# Editing a nanobody against a YciI family protein from Nevskia

The nanobody covers a mostly helical surface on a YciI family protein from Nevskia, where small hydrophobic and aromatic side chains lie among polar and charged ones. Every structure and binding effect here is a model's prediction, with no assay behind it.

Target sequence: MKHFLVESTYLVPLATLETVRGAHRVYLQAGIDQGMVLCAGPQASGVGGVILVRGDSQETIEAFFASDPYVREGFARYRYVEFKPVLHAPLLADWTGAA

Starting nanobody: QVQLVESGGGLVQSGDSLRLSCTASGRISSFLAIGWYRQAPGKRRELVADILIGGYIHYADSVKGRFTISRDNTKDTVYLQMNSLKPEDTAVYYCNALTLKNGREYWGKGTQVTVSS

In silico complex, binder last:
Amino acid sequence: MKHFLVESTYLVPLATLETVRGAHRVYLQAGIDQGMVLCAGPQASGVGGVILVRGDSQETIEAFFASDPYVREGFARYRYVEFKPVLHAPLLADWTGAA
Amino acid sequence: QVQLVESGGGLVQSGDSLRLSCTASGRISSFLAIGWYRQAPGKRRELVADILIGGYIHYADSVKGRFTISRDNTKDTVYLQMNSLKPEDTAVYYCNALTLKNGREYWGKGTQVTVSS
Repeated sequence: MKHFLVESTYLVPLATLETVRGAHRVYLQAGIDQGMVLCAGPQASGVGGVILVRGDSQETIEAFFASDPYVREGFARYRYVEFKPVLHAPLLADWTGAA
Repeated sequence: QVQLVESGGGLVQSGDSLRLSCTASGRISSFLAIGWYRQAPGKRRELVADILIGGYIHYADSVKGRFTISRDNTKDTVYLQMNSLKPEDTAVYYCNALTLKNGREYWGKGTQVTVSS
């Protein structure tokens, strides 16, 4: 099990992004429901979003985000930072676990 | 393990229609994505169309207005209706699925579509 901070950068105005935001949020909610995505939200600066995610490999995470409506439409670019959650709040023990 | 079996490919003339089918060994209503890619000789594999969990559909610009993707969840089958075919549509068409469990990607063996002028 690998853990990632995923940072998106919006490539279009917010009004254009909003045309698929509902579909994007439905897609991420499926990731949350499956236990892949811990949380997601827009950056305070408004230039993109942040998503905390886990999966078997970076290739798995890339495949997941390749189908995100923001990426499919070319509205956002994503970058991936793998990290090991060596410190975590007790309530996150299961999500940050090795398996 | 998900198996994907394509059918419906063939040789047709420019302007003809063709319908591809992909039957999955799993319940497609629970997939993150299911759809079609294609690869022409000497070219990269490209997305043609897919359907996401929640029902959002995306088409490549080159096929918009000519191709229609649909699914039948009771038969675990996704379809690609290809109208107004052009020689440029000649390719091997692959079914692709991204499953909810572990986010795993699966590919069919492909079906050849050849459009003669």

Numbering runs sequentially along each chain and follows no antibody scheme. The binder's CDR1 lies against target Y27 and F64, CDR2 spans the surface from target V20 to E73, and CDR3 meets target Q34 and A63. Framework residues Y37 and L47 contact target R72. All edits are in the binder, and each mutant is made from the running best and compared with it.

## 1. L32->E

L32 in CDR1 rests against the rings of target Y27 and F64. The mutant scores far below the starting design, which remains the running best. The model finds no reliable binding position for it. A carboxylate is costly to bury, and these aromatic neighbours probably offer little compensation.

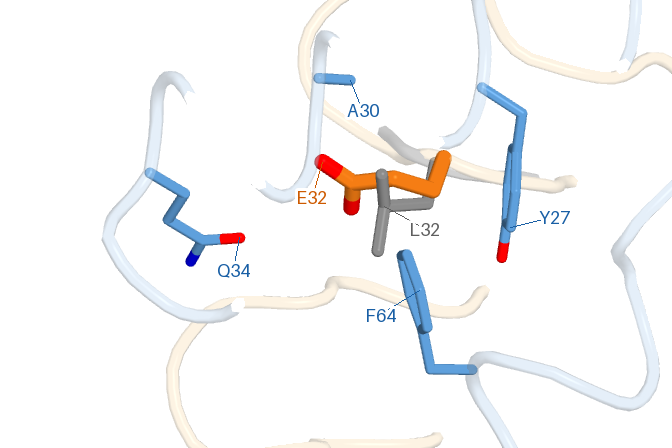
L32->E is laid onto the earlier pose near target Y27 and F64, with the old side chain gray, the new one orange and target residues blue. Here and below, any dashes link polar atoms that lie close in one sampled model; only those that persist from model to model count as bonds in the text.

## 2. L98->K + L100->I

In CDR3, L98 touches target A63 and L100 lies against target Q34. The modelled interface improves, and both edits carry forward. K98 keeps the A63 contact and reaches target S67, forming a hydrogen bond, although its charge comes near the like charge of target R72. I100 stays against Q34 and adds a backbone hydrogen bond. The new polar contacts may outweigh the repulsion, but neither edit can be credited separately.

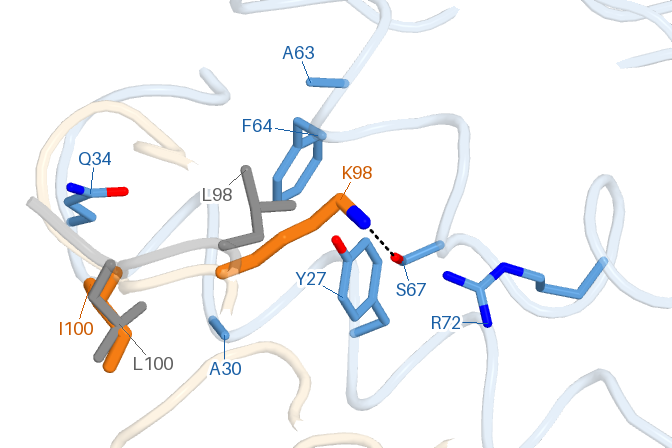
L98->K + L100->I is shown with target Q34, A63, S67 and R72.

## 3. I53->S + Y56->A + N102->S

In CDR2, I53 contacts target Y27 and A30, while Y56 covers target V20, A23 and P69 and hydrogen-bonds to E73. N102 in CDR3 only grazes target Q34, M36, D56 and T60. The combination is predicted to impair binding severely and is dropped. No dependable complex emerges, plausibly because shrinking both CDR2 side chains removes much of the hydrophobic contact.

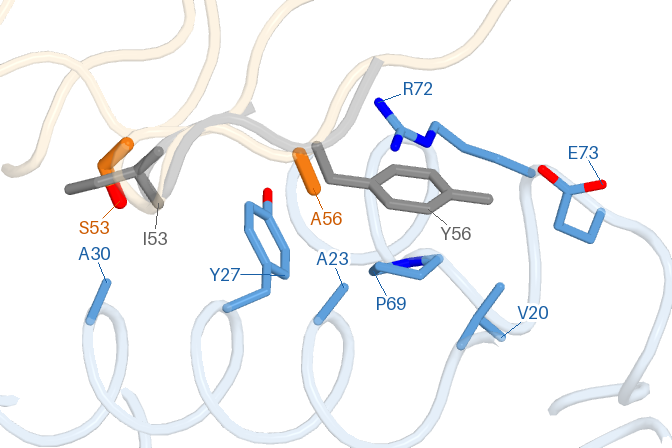
Y56->A and I53->S appear with target V20, A23, Y27, A30, P69 and E73.

## 4. G54->Q

G54 in CDR2 just brushes target V26. The modelled interface deteriorates sharply, so glycine stays. The mutant's placement is uncertain, and so faint a contact does not explain the loss. The loop may need a backbone shape that glycine allows, or may lack room for glutamine.

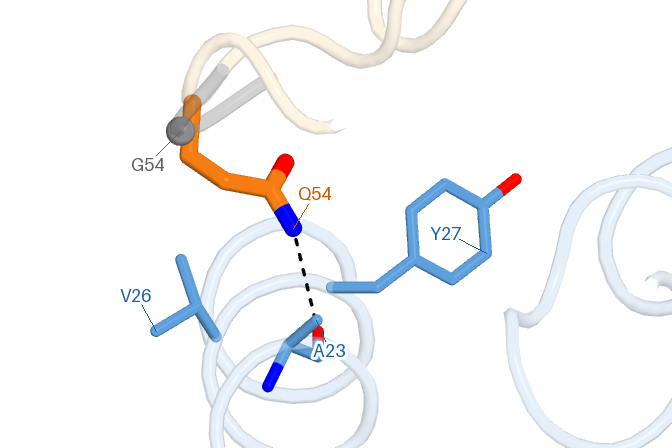
G54->Q is shown beside target A23, V26 and Y27.

## 5. D50->N + L52->I + R104->K

In CDR2, D50 forms a salt bridge with target R72, and L52 lies on target S67 and P69. R104 in CDR3 pairs with target D56. This mutant falls far below the running best and is discarded. It has no trustworthy docked position. Losing the charge opposite R72 is a likely cause, though the other edits may contribute.

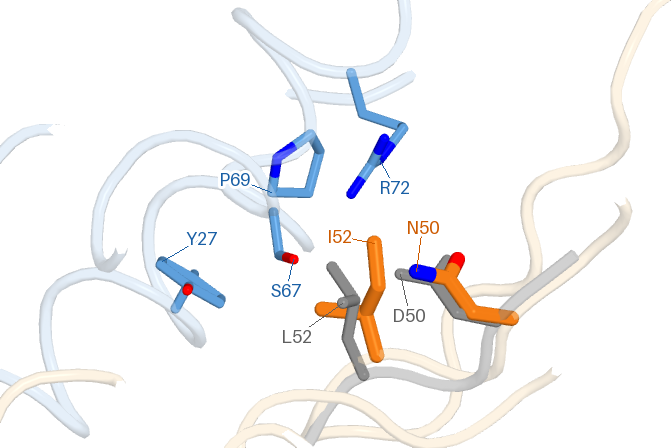
L52->I and D50->N are drawn with target Y27, S67, P69 and R72.

## 6. D50->R

This edit changes only D50, the salt-bridge partner of target R72. It is predicted to diminish binding greatly and is not kept. The model cannot place the mutant with confidence. Arginine presumably turns attraction into repulsion, in a region that already holds binder K98.

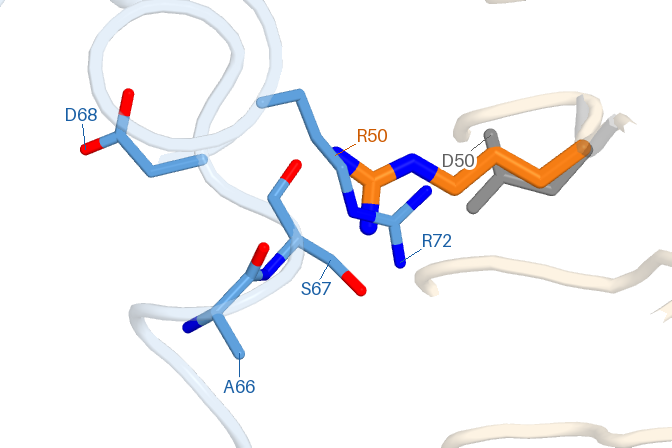
D50->R is laid onto the earlier pose near target S67, D68 and R72.

## 7. D50->P + N102->L + G103->D

D50 pairs with target R72. In CDR3, N102 skims target Q34, M36, D56 and T60, and G103 skims M36. The mutant scores far below the running best, which stands. No convincing arrangement is found. Proline removes the salt bridge and may distort the strand, while D103 could put a charge against a hydrophobic side chain.

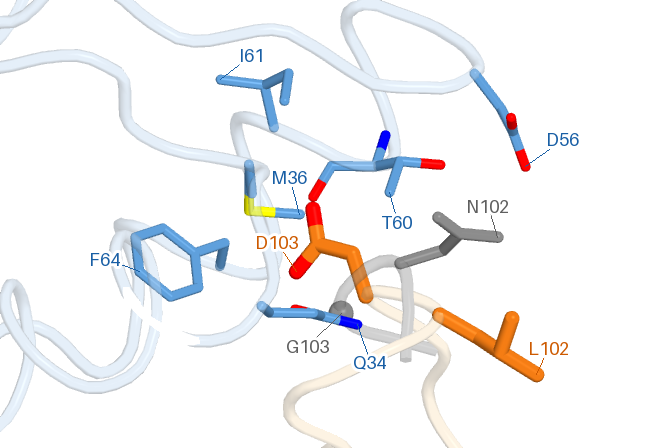
N102->L and G103->D are laid onto the earlier pose near target Q34, M36, D56 and T60.

## 8. G54->S + I100->L + N102->I

G54 lightly touches target V26, I100 has side-chain and backbone contacts with target Q34, and N102 sits at the fringe near target M36 and T60. Predicted binding is greatly impaired, and the edits are dropped. The binding geometry is unresolved. Leucine at 100 was compatible with the starting complex, so suspicion falls more on the other edits, particularly this second replacement of G54.

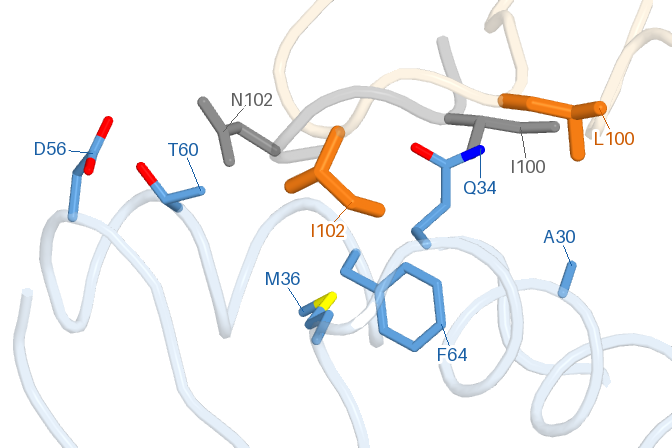
N102->I and I100->L are shown with target Q34, M36, D56 and T60.

## 9. I53->L

I53 sits against target Y27 and A30. The modelled interface deteriorates, and isoleucine is retained. L53 reaches A30 but loses Y27. Binder L32 also loses Y27, and framework Y37 and L47 lose target R72. Moving the side-chain branch point seems to shift the whole binder, suggesting that shape matters here as well as hydrophobicity.

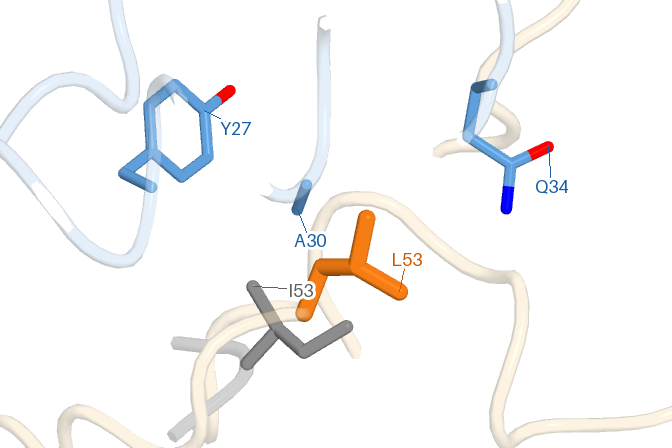
I53->L appears beside target Y27, A30 and Q34.

## 10. N102->G

N102 makes only glancing contact with target Q34, M36, D56 and T60. The mutant scores about level with the running best and is not adopted. G102 retains just a faint touch on T60. The asparagine side chain apparently contributes little.

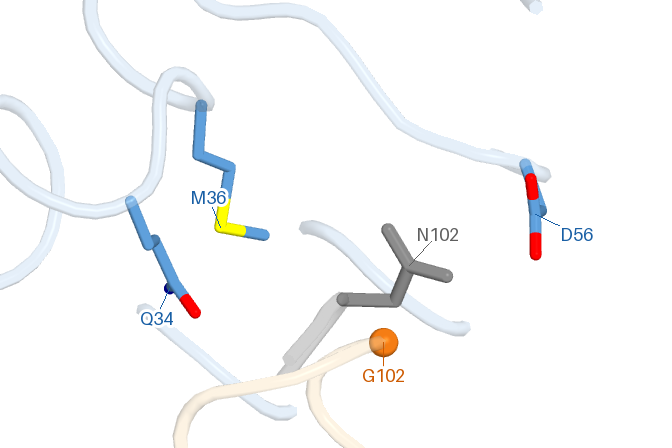
N102->G is shown near target Q34, M36 and D56.

## 11. L52->Y + Y56->L

L52 contacts target S67 and P69. Y56 lies across target V20, A23 and P69, with a hydrogen bond to E73. The swap is predicted to diminish binding drastically and is set aside. The model settles on no credible complex. Tyrosine may crowd position 52, while leucine probably covers less surface at 56.

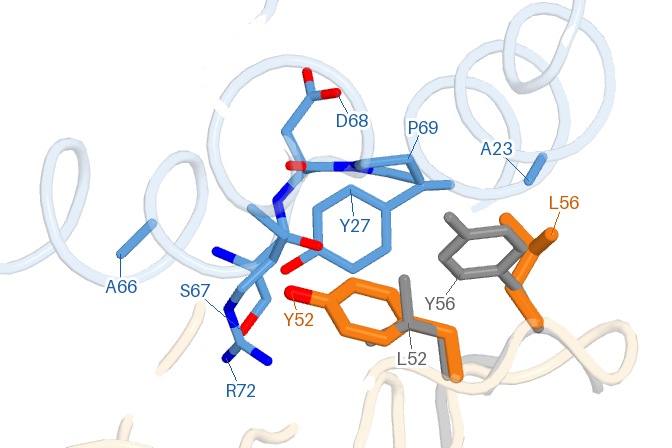
Y56->L + L52->Y is laid onto the earlier pose near target A23, Y27, S67 and P69.

## 12. D50->E

D50 meets the target through its salt bridge with R72. The modelled interface improves greatly, and this mutant becomes the running best. E50 keeps the bridge and adds a hydrogen bond to target S67, while binder L32 gains contact with target A30. The extra methylene probably lets the carboxylate reach both polar partners.

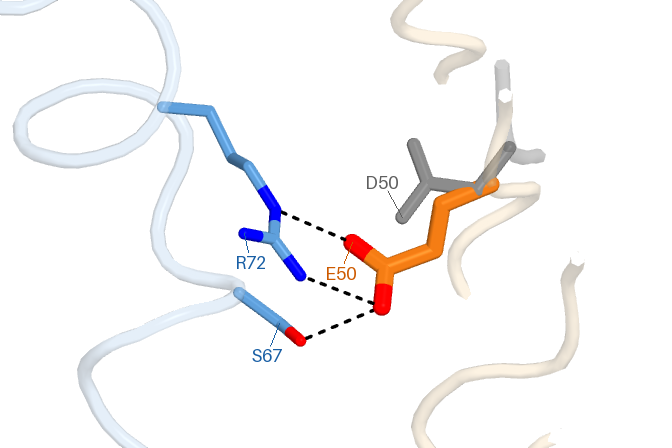
D50->E is drawn with target S67 and R72.

## 13. L32->Y + A33->E + E105->Y

In CDR1, L32 now contacts target A30 and F64, and A33 grazes target S67. E105 in CDR3 is marginally in touch with target A63. The mutant lands far below the running best and goes no further. Its position on the target is unreliable. Larger side chains at 32 and 33 may overfill the space, but the edits cannot be separated.

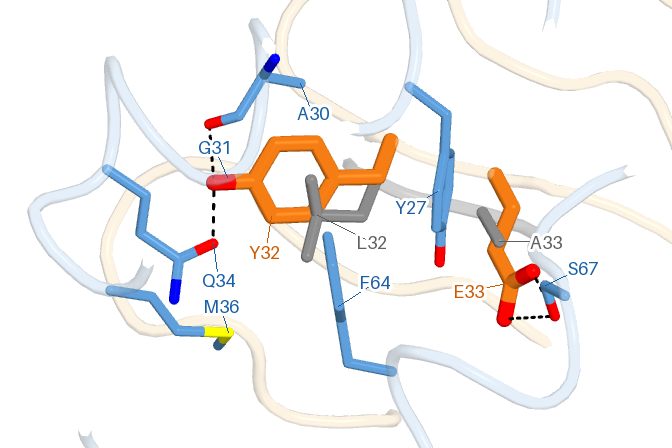
L32->Y and A33->E are shown with target Y27, A30, F64 and S67.

## 14. E50->T + Y56->F + R104->P

E50 bonds to target S67 and R72. Y56 covers target V20, A23 and P69 and bonds to E73, while R104 now only brushes target D56. These edits are predicted to impair binding heavily, and none is kept. No secure placement is found. Threonine lacks glutamate's charge and reach, a likely cause, and proline may also bend CDR3.

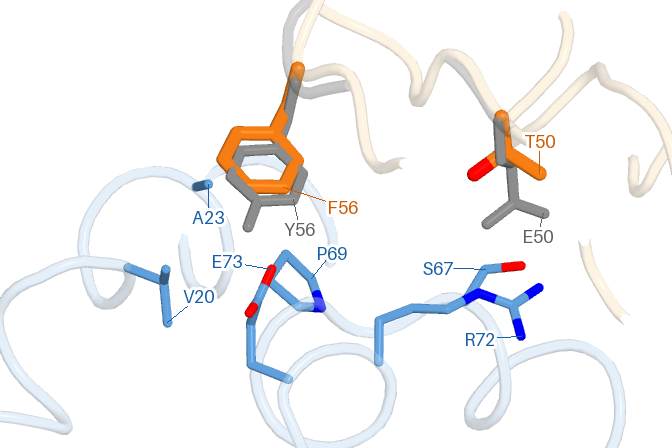
Y56->F and E50->T are laid onto the earlier pose near target V20, S67, P69, R72 and E73.

## 15. L52->I + H58->Y + G103->V

In CDR2, L52 now touches target Y27 and P69, and H58 lies against target R72 while hydrogen-bonding to E73. G103 skims target M36 and T60. The combination is predicted to boost binding, and all three edits enter the running best.

I52 keeps the same partners, and Y58 trades the hydrogen bond for packing against E73 while staying on R72. V103 nestles against target M36, T60, A63 and F64. Elsewhere, binder I53 picks up target Y27 and L32 loses A30. K98 exchanges its packing on target A63 and S67 for a hydrogen bond to the A63 backbone. Filling the largely hydrophobic patch at 103 is an attractive explanation, though no mutant isolates it.

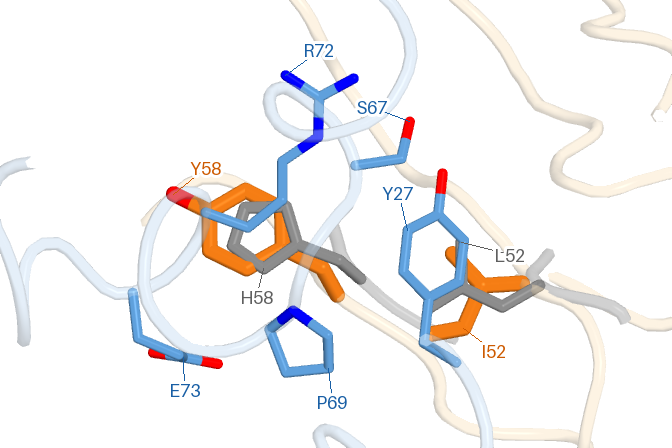
L52->I and H58->Y appear with target Y27, P69, R72 and E73.

## 16. Y56->L

Y56 spans target V20, A23 and P69 and hydrogen-bonds to E73. This mutant scores below the running best, so tyrosine stays. L56 holds A23 and P69 but loses V20 and E73. Leucine appears too small to cover the whole patch.

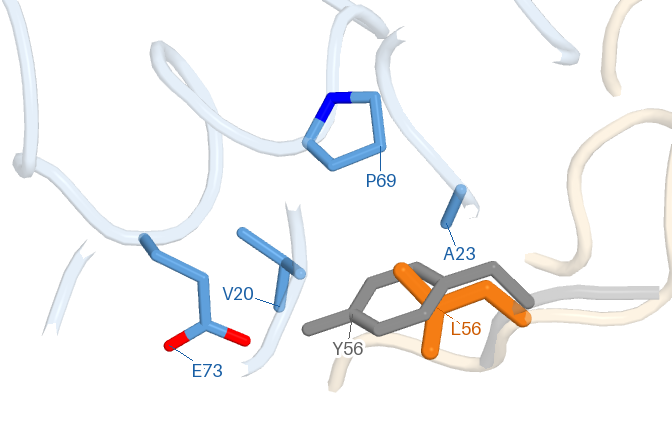
Y56->L is shown with target V20, A23, P69 and E73.

## 17. L32->I + Y58->D

L32 lies on target Y27 and F64, and Y58 on target R72 and E73. The modelled interface deteriorates badly, and the pair is rejected. I32 keeps its partners, D58 forms a salt bridge with R72, and binder Y56 gains packing on R72 and E73. However, binder Y37 and L47 lose R72, and E50 loses its bond to target S67. The new acid may draw R72 out of its surrounding contacts, although I32 could share responsibility.

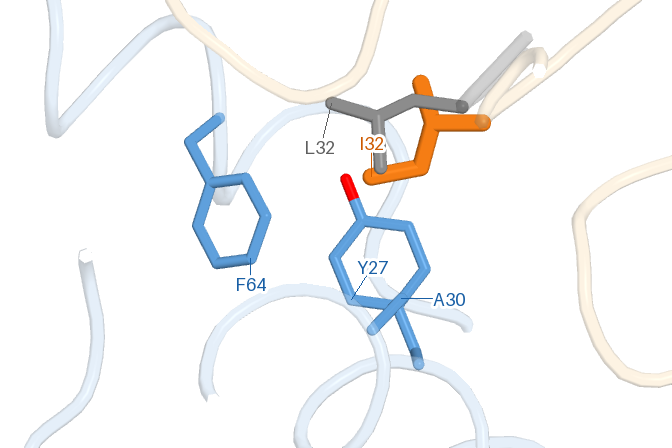
L32->I is drawn beside target Y27, A30 and F64.

## 18. I52->K + I100->N

I52 contacts target Y27 and P69, and I100 rests on target Q34. Predicted binding diminishes steeply, leaving the running best unchanged. The model gives no firm placement. Both edits replace hydrophobic packing with polar groups, and burying lysine between the tyrosine and proline rings could be especially costly.

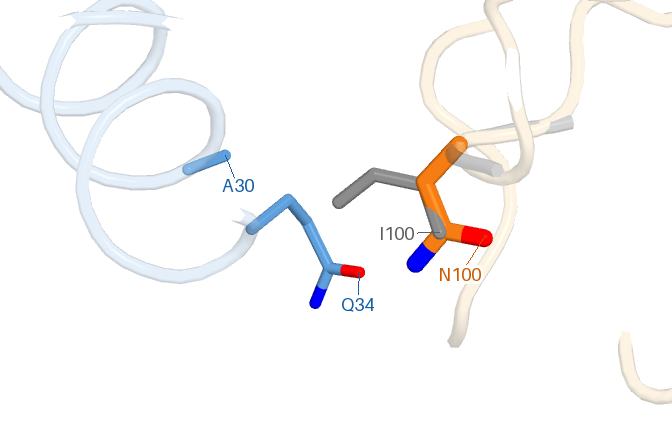
I100->N is laid onto the earlier pose near target A30 and Q34.

## 19. Y56->F + I100->M

Y56 covers target V20, A23 and P69 and bonds to E73, while I100 packs against target Q34. The modelled interface is essentially as good as before, and the running best is retained. F56 touches all the same residues without the hydrogen bond. M100 stays on Q34 and adds a backbone hydrogen bond. The ring at 56 seems more important than its hydroxyl, although the two edits could offset each other.

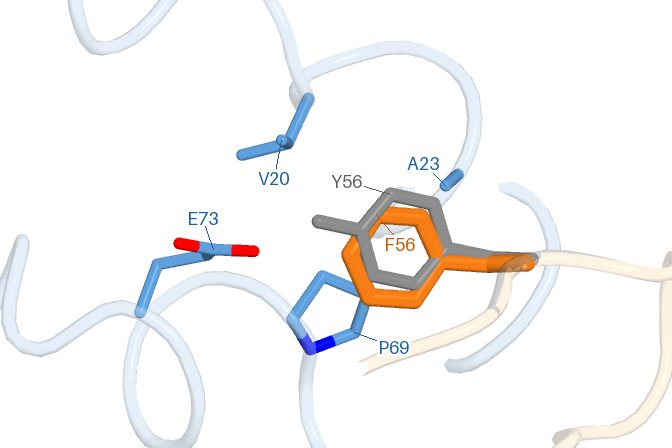
Y56->F is shown with target V20, A23, P69 and E73.

## The best design

Mutant 15 is the overall best, carrying D50->E + L52->I + H58->Y + L98->K + L100->I + G103->V. It scores far above the start, and its interface is predicted with confidence.

Final nanobody: QVQLVESGGGLVQSGDSLRLSCTASGRISSFLAIGWYRQAPGKRRELVAEIIIGGYIYYADSVKGRFTISRDNTKDTVYLQMNSLKPEDTAVYYCNAKTIKNVREYWGKGTQVTVSS

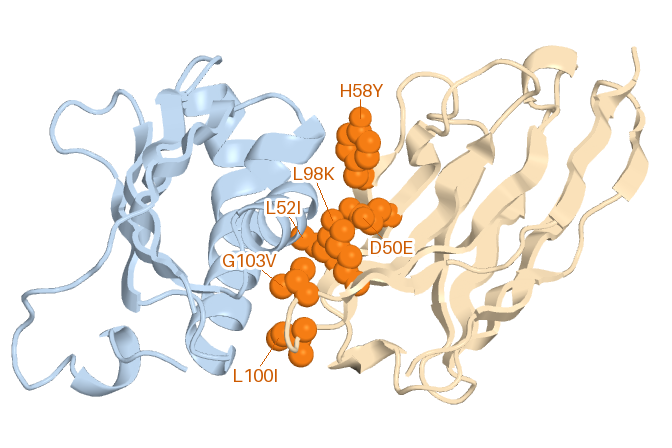
The whole final complex shows the target in pale blue and the binder in pale orange, with side chains that differ from the start as orange spheres.

## What this target wants

The predictions favor an acid at binder position 50, preferably glutamate, which reaches both target R72 and S67. Binder Y37, L47 and Y58 complete the contacts around R72. Every mutant lacking the acid at 50 fares badly, as does the one adding an acid at 58.

On the hydrophobic surface, they favor binder L32 against target Y27 and F64, I52 against Y27 and P69, and I53 against Y27 and A30. Position 56 suits an aromatic ring spanning target V20, A23 and P69. In CDR3, the favored combination places K98 by target S67, a hydrophobic residue at 100 against Q34, and V103 against M36, T60, A63 and F64, though these edits were only tested in groups. Position 102 tolerates glycine.

The predictions argue against charge at 32 and probably 52, smaller aliphatic side chains at 56, and replacing G54. Even leucine for isoleucine at 53 is expected to weaken binding.